The target was alpha-L-arabinofuranosidase, possibly just one domain of it.

Target sequence: MWVICDAENCHLFSSDANGHLYRSQTTLANFPSGFDNTVIALSDTDKNNLYEASNVYRVEGGDYVLLVEAIGTDNARYFRSWTATSLSGTWTPLAATESEPFAGSRNVAFSGPSWTKSISHGEVVRENTDQTLTISPCKLQYLYQGVSPTASGDYNALPWQLALLTQTNSAC

Starting minibinder sequence: GRRVRLRIFILYNPDNGTPVFAVFVIEVRPPRVRGGPPKLTATTFDITFRGRRYRLTIFVLYDPETDRVEVAPLVVRLN

Predicted complex (target, then binder):
């Protein structure tokens, strides 16, 4: 689930863990109350491709980026990405496959030993702290959760640890 | 009632002094009541970190049909 605002509305993105990402909205004046008008923002026939966690950001000078958690064929968590010109608009795939994801075990290089298979829900590091969630397109940093592949137990009770991903292919 | 344990992380960059707030669900207890429409709650509180005031709104969405919980923060600087 994620919340982000533009100049007129706040938008809430939520998942059903069944291949749908939903969006509802409220006005800035009613925020944090009055979320309604729920629509499907994304759908996939494979529930593993649109599973749970999401992030949405405004990119400086451009579009929005949407991240959605997926479950890979290796049962590890990773993130797919989309872009749109508005929060209520059509989301177009960006890095949206298991082989070429936004962030996952297949495209992450570790500075030391690989200590996690999963890249779980985190947040893009940003200096802007208003409700527009505006990020720089340059050298993105994603603060994520990982865990030892040998850890066992209930998913939310696992010993998740924070780590920082830094983008190596920045366009700036 | 329902209890949700959250972990709030503050990532601090000393070069610019701007913190990042990340909120994660670490535990959810099931409610005693089953079924019905999804329930959205919002809790807002103010924090002070390194002389700056922040308003943190925590959203909790509960689906009684599936017993799933989703959580998201929204953080706004006040000063």
């Amino acid at each position: 689930m994620w919340v982000i605002c533009d100049a007129e509305n706040c938008h809430l993105f939520s998942s059903d863990a069944n291949g749908h990402l939903y969006r509802s909205q409220t006005t800035l004046a009613n925020f944090p109350s009055g979320f309604d008008n729920t629509v499907i923002a994304l759908s996939d026939t494979d529930k593993n491709n649109l599973y749970e966690a999401s992030n949405v950001y405004r990119v400086e000078g451009g579009d929005y980026v949407l991240l959605v958690e997926a479950i890979g064929t290796d049962n590890a968590r990773y993130f797919r990405s989309w872009t749109a010109t508005s929060l209520s608009g059509t989301w177009t795939p960006l890095a949206a496959t298991e082989s070429e994801p936004f962030a996952g075990s297949r495209n992450v290089a570790f500075s030391g030993p690989s200590w996690t298979k999963s890249i779980s829900h985190g947040e893009v590091v940003r200096e802007n702290t208003d409700q527009t969630l505006t990020i720089s397109p340059c050298k993105l940093q994603y603060l994520y959760q990982g865990v030892s592949p040998t850890a066992s137990g209930d998913y939310n009770a696992l010993p998740w640890q924070l780590a920082l991903l830094t983008q190596t292919n920045s366009a700036c | 009632g329902r209890r949700v344990r959250l972990r709030i992380f503050i990532l601090y960059n000393p070069d610019n002094g701007t913190p990042v707030f990340a909120v994660f669900v670490i535990e959810v207890r099931p409610p005693r009541v089953r079924g019905g429409p999804p329930k959205l709650t919002a809790t807002t509180f103010d924090i002070t970190f390194r002389g700056r005031r922040y308003r943190l709104t925590i959203f909790v969405l509960y689906d009684p049909e599936t017993d799933r919980v989703e959580v998201a923060p929204l953080v706004v600087r006040l000063n």

Every structure and binding outcome described here was predicted by computation, not measured.

Trial 1 combined Glu70→Arg, Val76→Tyr and Arg77→His in the binder's fifth strand. Glu70 had hydrogen-bonded to the backbone of the target's Met1 and Ser15, Val76 had rested on its Gln131, and Arg77 had made a backbone-to-backbone hydrogen bond with its Thr129. Predicted affinity was far lower, so the starting design remained the baseline. No reliable pose emerged. Arginine cannot accept hydrogen bonds as a carboxylate does, which may have contributed.

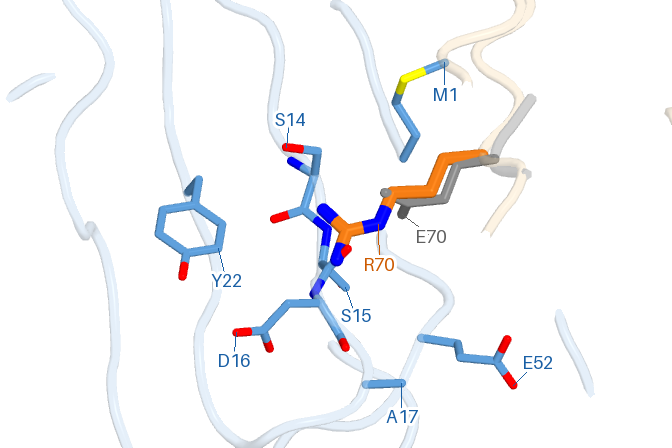
Glu70→Arg overlaid on the earlier pose near the target's Met1, Ser15 and Glu52, with the old side chain gray, the new one orange and target residues blue. In every panel, a dashed line is a polar contact in that particular model; the description keeps to bonds found in a majority of the models.

Trial 2 made Leu40→His and Arg77→Val. Leu40 had packed against the target's Leu12 and Phe35, while Arg77 had bonded to its Thr129. The variant was a far poorer predicted binder and was dropped. It could not be placed with confidence. Polar histidine probably suited the hydrophobic patch badly, though valine may have shared the blame.

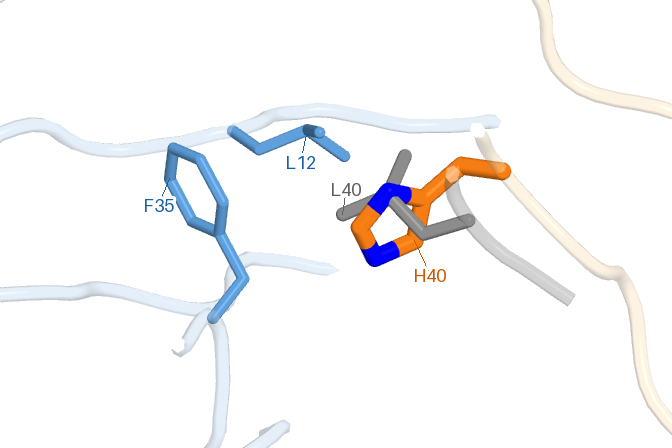
Leu40→His beside the target's Leu12 and Phe35.

Trial 3 introduced Tyr12→Phe and Thr44→Val. Tyr12 had no lasting target contact, and Thr44 only grazed the target's Pro32. The modelled interface improved, and this design became the baseline. Both positions kept their marginal roles, while the binder's Arg77 gained packing against the target's Thr129. Shedding hydroxyl groups may have favored the binder's fold, but the contacts offered little explanation.

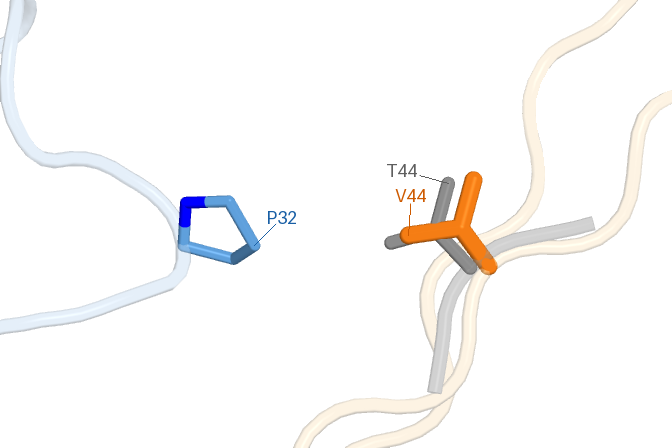
Thr44→Val near the target's Pro32.

Trial 4 paired Glu70→Lys with Arg77→Val. Glu70 had lain against the target's Met1, Ser14 and Ser15, and Arg77 against its Thr129. By the model, this variant was much less likely to bind, and the baseline stood. Its pose was uncertain. Lysine reversed the charge and removed a hydrogen-bond acceptor, a plausible cost that could not be separated from that of Val77.

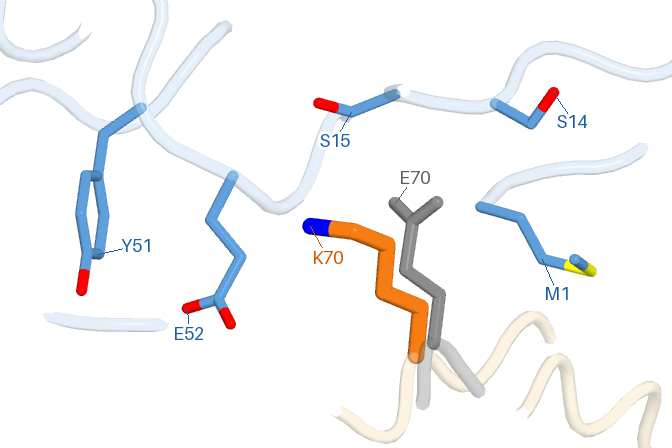
Glu70→Lys among the target's Met1, Ser14, Ser15 and Glu52.

In trial 5 the mutations were Val20→Asn, Val25→Glu and Glu70→Phe. Val20 had touched the target's Glu123, Val125 and Leu143, Val25 had brushed its Asn156, and Glu70 had bonded to its Met1 and Ser15. Predicted affinity fell sharply, and none was kept. The model found no convincing arrangement. A polar residue at a partly hydrophobic contact and an aromatic ring at a polar one were both likely liabilities.

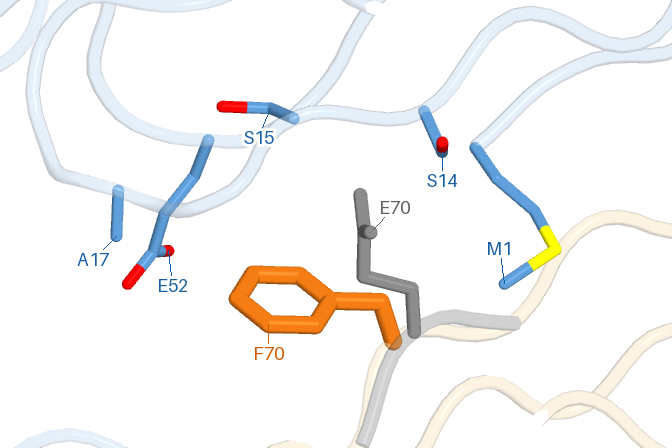
Glu70→Phe near the target's Met1, Ser14, Ser15 and Ala17.

Trial 6 tested Leu61→Ile, Arg68→Gly and Glu70→Asp. Leu61 and Glu70 had both contacted the target's Met1. Arg68 had hydrogen-bonded to the target's Ser15 backbone, lain along Asp16 and Ala17, and formed a salt bridge with Glu52. The result was expected to be a much weaker binder and was discarded. No dependable pose was obtained. Aspartate preserved the charge, so losing the arginine side chain seemed a likelier cause, although nothing isolated it.

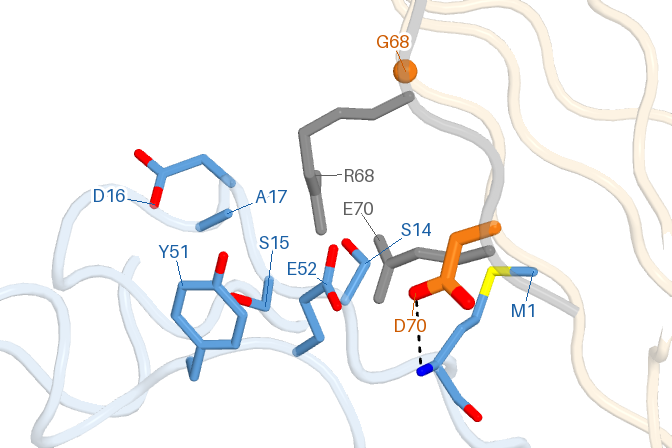
Glu70→Asp and Arg68→Gly near the target's Met1, Ser15, Asp16 and Glu52.

Trial 7 brought together Val25→Asp, Pro30→Val and Pro73→Val. Val25 had skimmed the target's Asn156 and Pro73 its Trp2, while Pro30 had no regular partner. This was a better predicted binder, and all three mutations entered the baseline. None of the new residues held a steady contact. The binder's Thr57 gained packing on the target's Phe31 and Pro32, while its Leu11, Val20 and Phe24 lost contacts with the target's Leu143, Glu123 and Gln145, respectively. Replacing proline with valine may have made the fifth strand more regular, but the credit could not be divided.

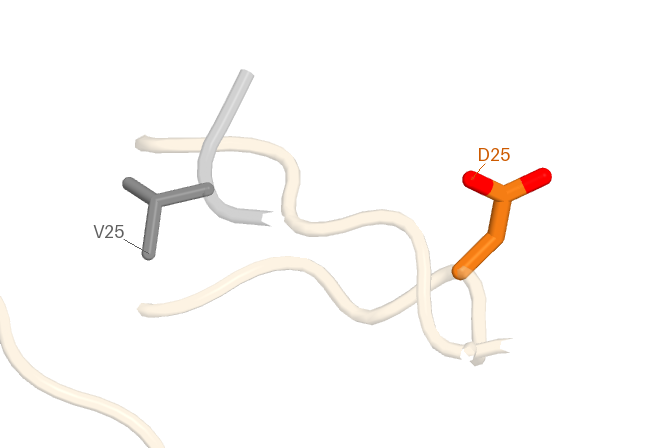
Val25→Asp, with the earlier binder overlaid on the variant's pose and no target residue near enough to draw.

Trial 8 substituted Phe59→Trp and Glu70→Tyr. Phe59 had nestled among the target's Val3, Leu12, Phe31, Pro32 and Phe35, and Glu70 had bonded to its Met1 and Ser15. The modelled interface deteriorated severely, leaving the baseline in place. The variant had no trustworthy pose. Either larger ring might have crowded its site, and tyrosine also gave up the negative charge.

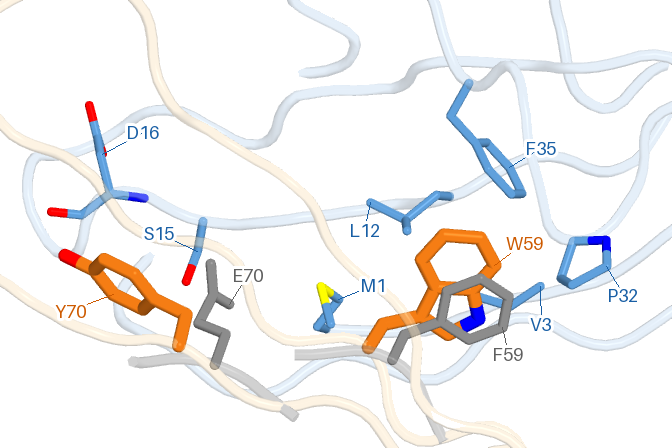
Phe59→Trp and Glu70→Tyr overlaid on the earlier pose near the target's Met1, Val3, Ser15 and Phe35.

Trial 9 tried Phe59→Leu and Glu70→Asp, again replacing the ring in the target's hydrophobic cluster and the acid beside its Met1 and Ser15. Predicted affinity was about the same, and the baseline was retained. Leu59 reached only the target's Val3, and Asp70 kept the packing and backbone hydrogen bond with Met1 alone. Preserving hydrophobicity at one site and charge at the other apparently sufficed despite the lost contacts.

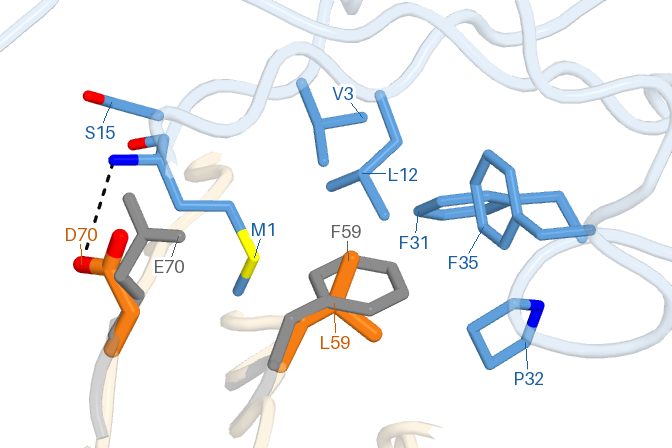
Phe59→Leu and Glu70→Asp with the target's Met1, Val3, Ser15 and Phe31.

Trial 10 made Ile26→Val and Tyr54→Phe, in the binder's second and fourth strands. Neither original residue had touched the target consistently. The variant was expected to be a much stronger binder and became the baseline. Val26 and Phe54 also made no steady contact, so the interface did not explain the gain. An effect on the binder's own packing was possible.

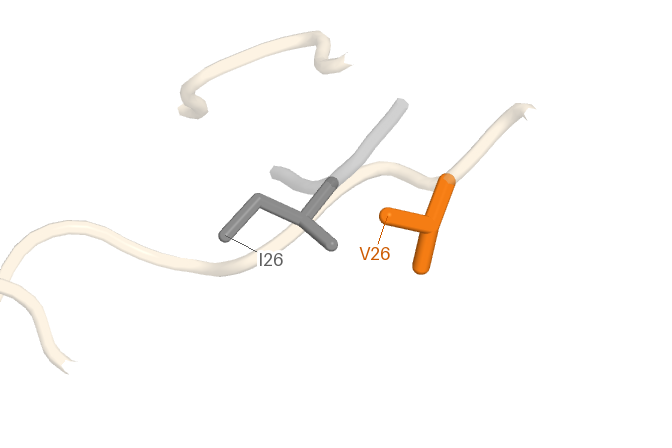
Ile26→Val, with no target residue close enough to show.

Trial 11 combined Val73→Lys and Arg77→Pro. Val73 had no persistent partner, whereas Arg77 had packed on the target's Thr129 and bonded to its backbone. Predicted affinity was lower, and the pair was set aside. Lys73 formed a salt bridge with the target's Glu123, and the binder's Leu11 and Pro19 gained contacts with its Val125, but the binder's Leu74 and Val76 each lost some packing. Pro77 still touched Thr129 without the hydrogen bond. Proline lacks a backbone NH, and that loss may have outweighed the gains.

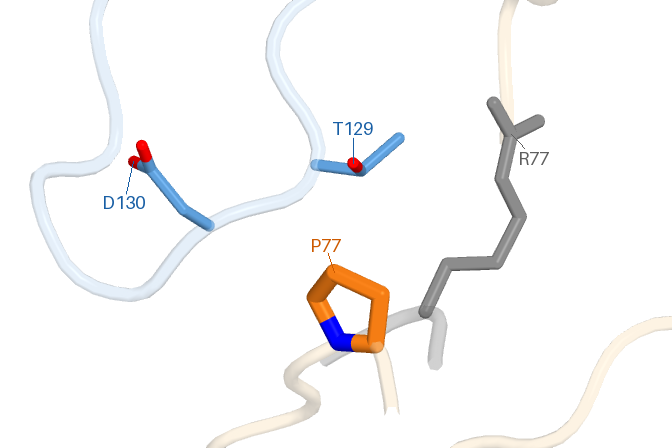
Arg77→Pro beside the target's Thr129 and Asp130.

Trial 12 introduced Leu11→Lys and Arg77→Asn. Leu11 had lightly touched the target's Val125 and Leu143, and Arg77 had paired with its Thr129. By the model, binding was about as likely as before, so the baseline stayed. Lys11 lay against the target's Arg126 and made a backbone hydrogen bond with its Asn128, while the binder's Glu70 lost packing on the target's Ser15. Asn77 preserved both interactions with Thr129, suggesting that the backbone mattered more there than the charge.

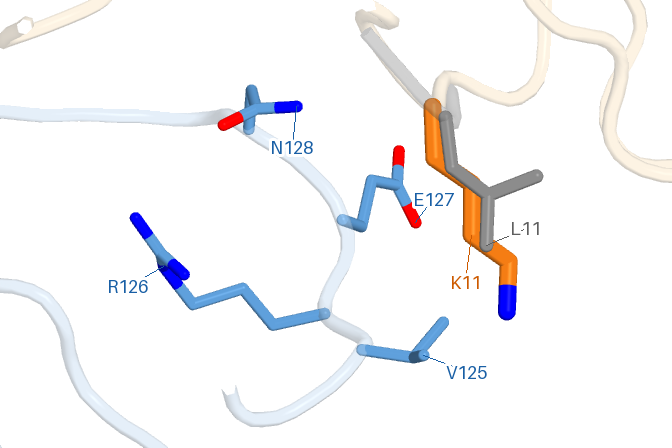
Leu11→Lys near the target's Val125, Arg126 and Asn128, with the earlier binder overlaid on the variant's pose.

Trial 13 tested Val75→Ile and Val76→Arg. Val75 had grazed the target's Arg126 and Thr129, and Val76 had packed against its Asp130 and Gln131. The variant proved a much poorer predicted binder and was not kept. Ile75 remained peripheral, and Arg76 held Gln131 but lost Asp130, forming no salt bridge with it. A compact, strand-favoring valine may have suited position 76 better, though the modest contact changes hardly explained so large a drop.

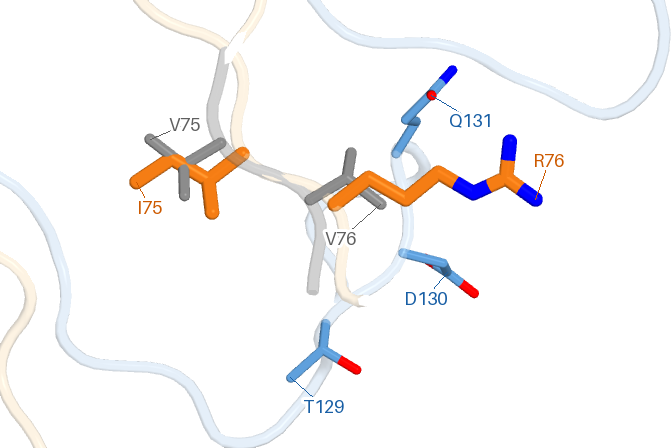
Val76→Arg and Val75→Ile near the target's Thr129, Asp130 and Gln131.

In trial 14 the mutations were Thr57→Ser and Phe59→Ile. Both original residues had covered the target's Phe31 and Pro32, and Phe59 had also reached its Val3 and Phe35. Predicted affinity dropped steeply, and the baseline held. Ser57 touched only Phe31, and Ile59 only Met1 and Phe31. Since leucine had been tolerated at 59 despite sparse contacts, the cost may have come from isoleucine's branching near the backbone, or from shrinking both neighbors together.

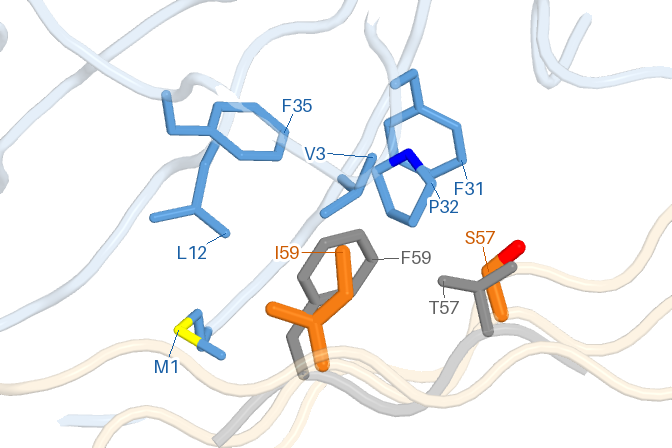
Phe59→Ile and Thr57→Ser with the target's Met1, Val3, Phe31, Pro32 and Phe35.

Trial 15 paired Glu70→Arg with Val76→Arg. Glu70 had hydrogen-bonded to both the backbone and side chain of the target's Ser15, and Val76 had rested on its Asp130 and Gln131. The model rated this variant far less likely to bind, and it was dropped. No credible pose was found, as with every non-acidic replacement of Glu70. That pattern suggested a need for a carboxylate, although Arg76 was also suspect.

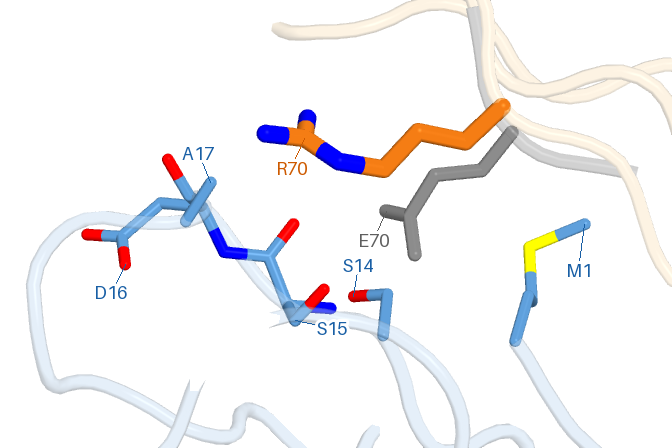
Glu70→Arg overlaid on the earlier pose near the target's Met1, Ser14, Ser15 and Asp16.

Trial 16 made Ala42→Gly and Arg68→Phe. Ala42 had sat against the target's Pro32, while Arg68 had bonded to its Ser15 backbone and touched its Asp16. The modelled interface deteriorated, so neither mutation was adopted. Gly42 only brushed Pro32, Phe68 found no steady partner, and the binder's Glu70 lost its hydrogen bonds to Ser15. Arginine may have helped organize this polar site in a way that a hydrophobic ring could not.

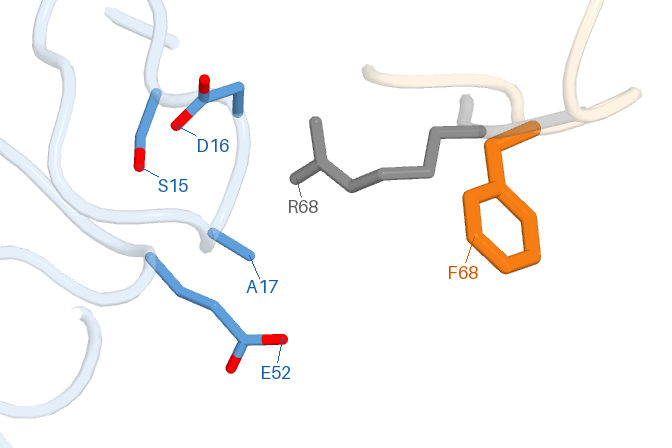
Arg68→Phe near the target's Ser15, Asp16, Ala17 and Glu52.

Trial 17 combined Val60→Lys and Leu74→Ala. Val60 had only skimmed the target's Met1, whereas Leu74 had fitted against its Phe31, Gln131 and Leu133. A much weaker binder was predicted, and the baseline was kept. Lys60 stayed marginal, Ala74 retained only Gln131, and the binder's Arg68 lost its hold on the target's Ser15 and Asp16. Alanine was probably too short to reach the hydrophobic partners, though lysine may have contributed.

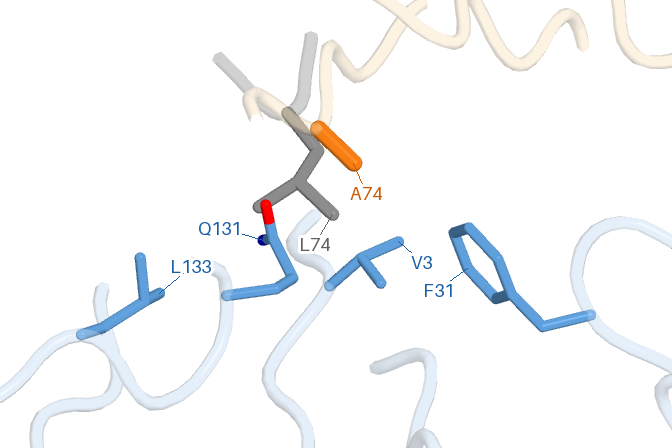
Leu74→Ala among the target's Val3, Phe31, Gln131 and Leu133.

Trial 18 substituted Leu40→Tyr, Ala42→Val and Leu61→Lys. Leu40 had contacted the target's Leu12 and Phe35, Ala42 its Pro32, and Leu61 its Met1. Predicted affinity was much lower, and the variant was discarded. Val42 and Lys61 kept their partners, and Lys61 added a hydrogen bond to the target's Ser14, but Tyr40 lost steady contact and the binder's Glu70 loosened from the target's Ser15. Like histidine, tyrosine may have been too rigid and polar for position 40.

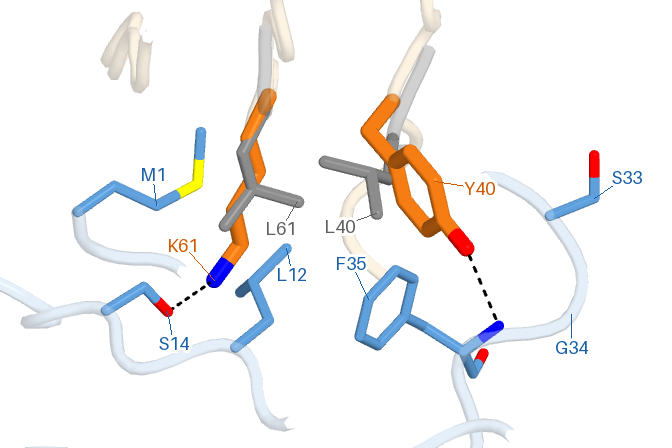
Leu40→Tyr and Leu61→Lys near the target's Met1, Leu12, Ser14 and Phe35.

The best design overall came from trial 10. It carried Tyr12→Phe, Val25→Asp, Ile26→Val, Pro30→Val, Thr44→Val, Tyr54→Phe and Pro73→Val, and was a far better predicted binder than the start, with a confidently modelled interface.

Final sequence: GRRVRLRIFILFNPDNGTPVFAVFDVEVRVPRVRGGPPKLTATVFDITFRGRRFRLTIFVLYDPETDRVEVAVLVVRLN

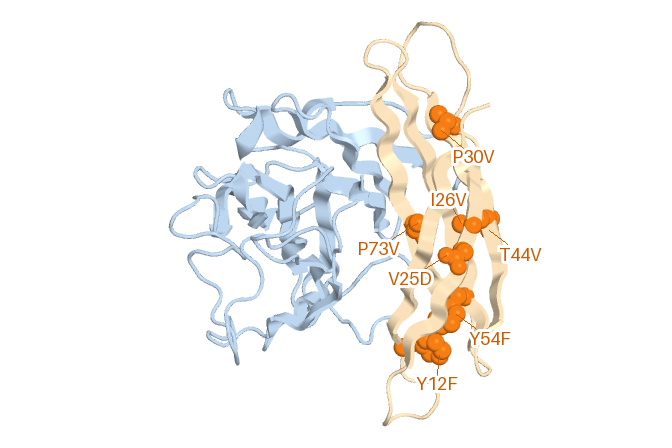
The final complex, with the target pale blue, the binder pale orange and the side chains that differ from the start shown as orange spheres.

The predictions favored covering the target's Val3, Leu12, Phe31, Pro32, Phe35 and Leu133 with the binder's Leu40, Phe59 and Leu74, flanked by the small Ala42 and Thr57. Leucine was tolerated at 59. The binder's Leu61 and Ala72 added packing on the target's Met1, and its Phe21 on the target's Leu143. Around the target's Ser15, the model preferred arginine at binder position 68 and an acid at 70. Along the target's Thr129 to Gln131, it favored a compact Val76 and a residue at 77 that kept the backbone hydrogen bond, such as arginine or asparagine.

Because mutations were always tested in groups, the warnings were inferences. The predictions argued against basic or aromatic residues at 70, glycine or phenylalanine at 68, polar rings at 40, tryptophan or isoleucine at 59, alanine at 74, long or bulky side chains at 76, and proline, valine or histidine at 77. Every predicted gain came from leaving the main contact residues intact and changing positions with little or no target contact.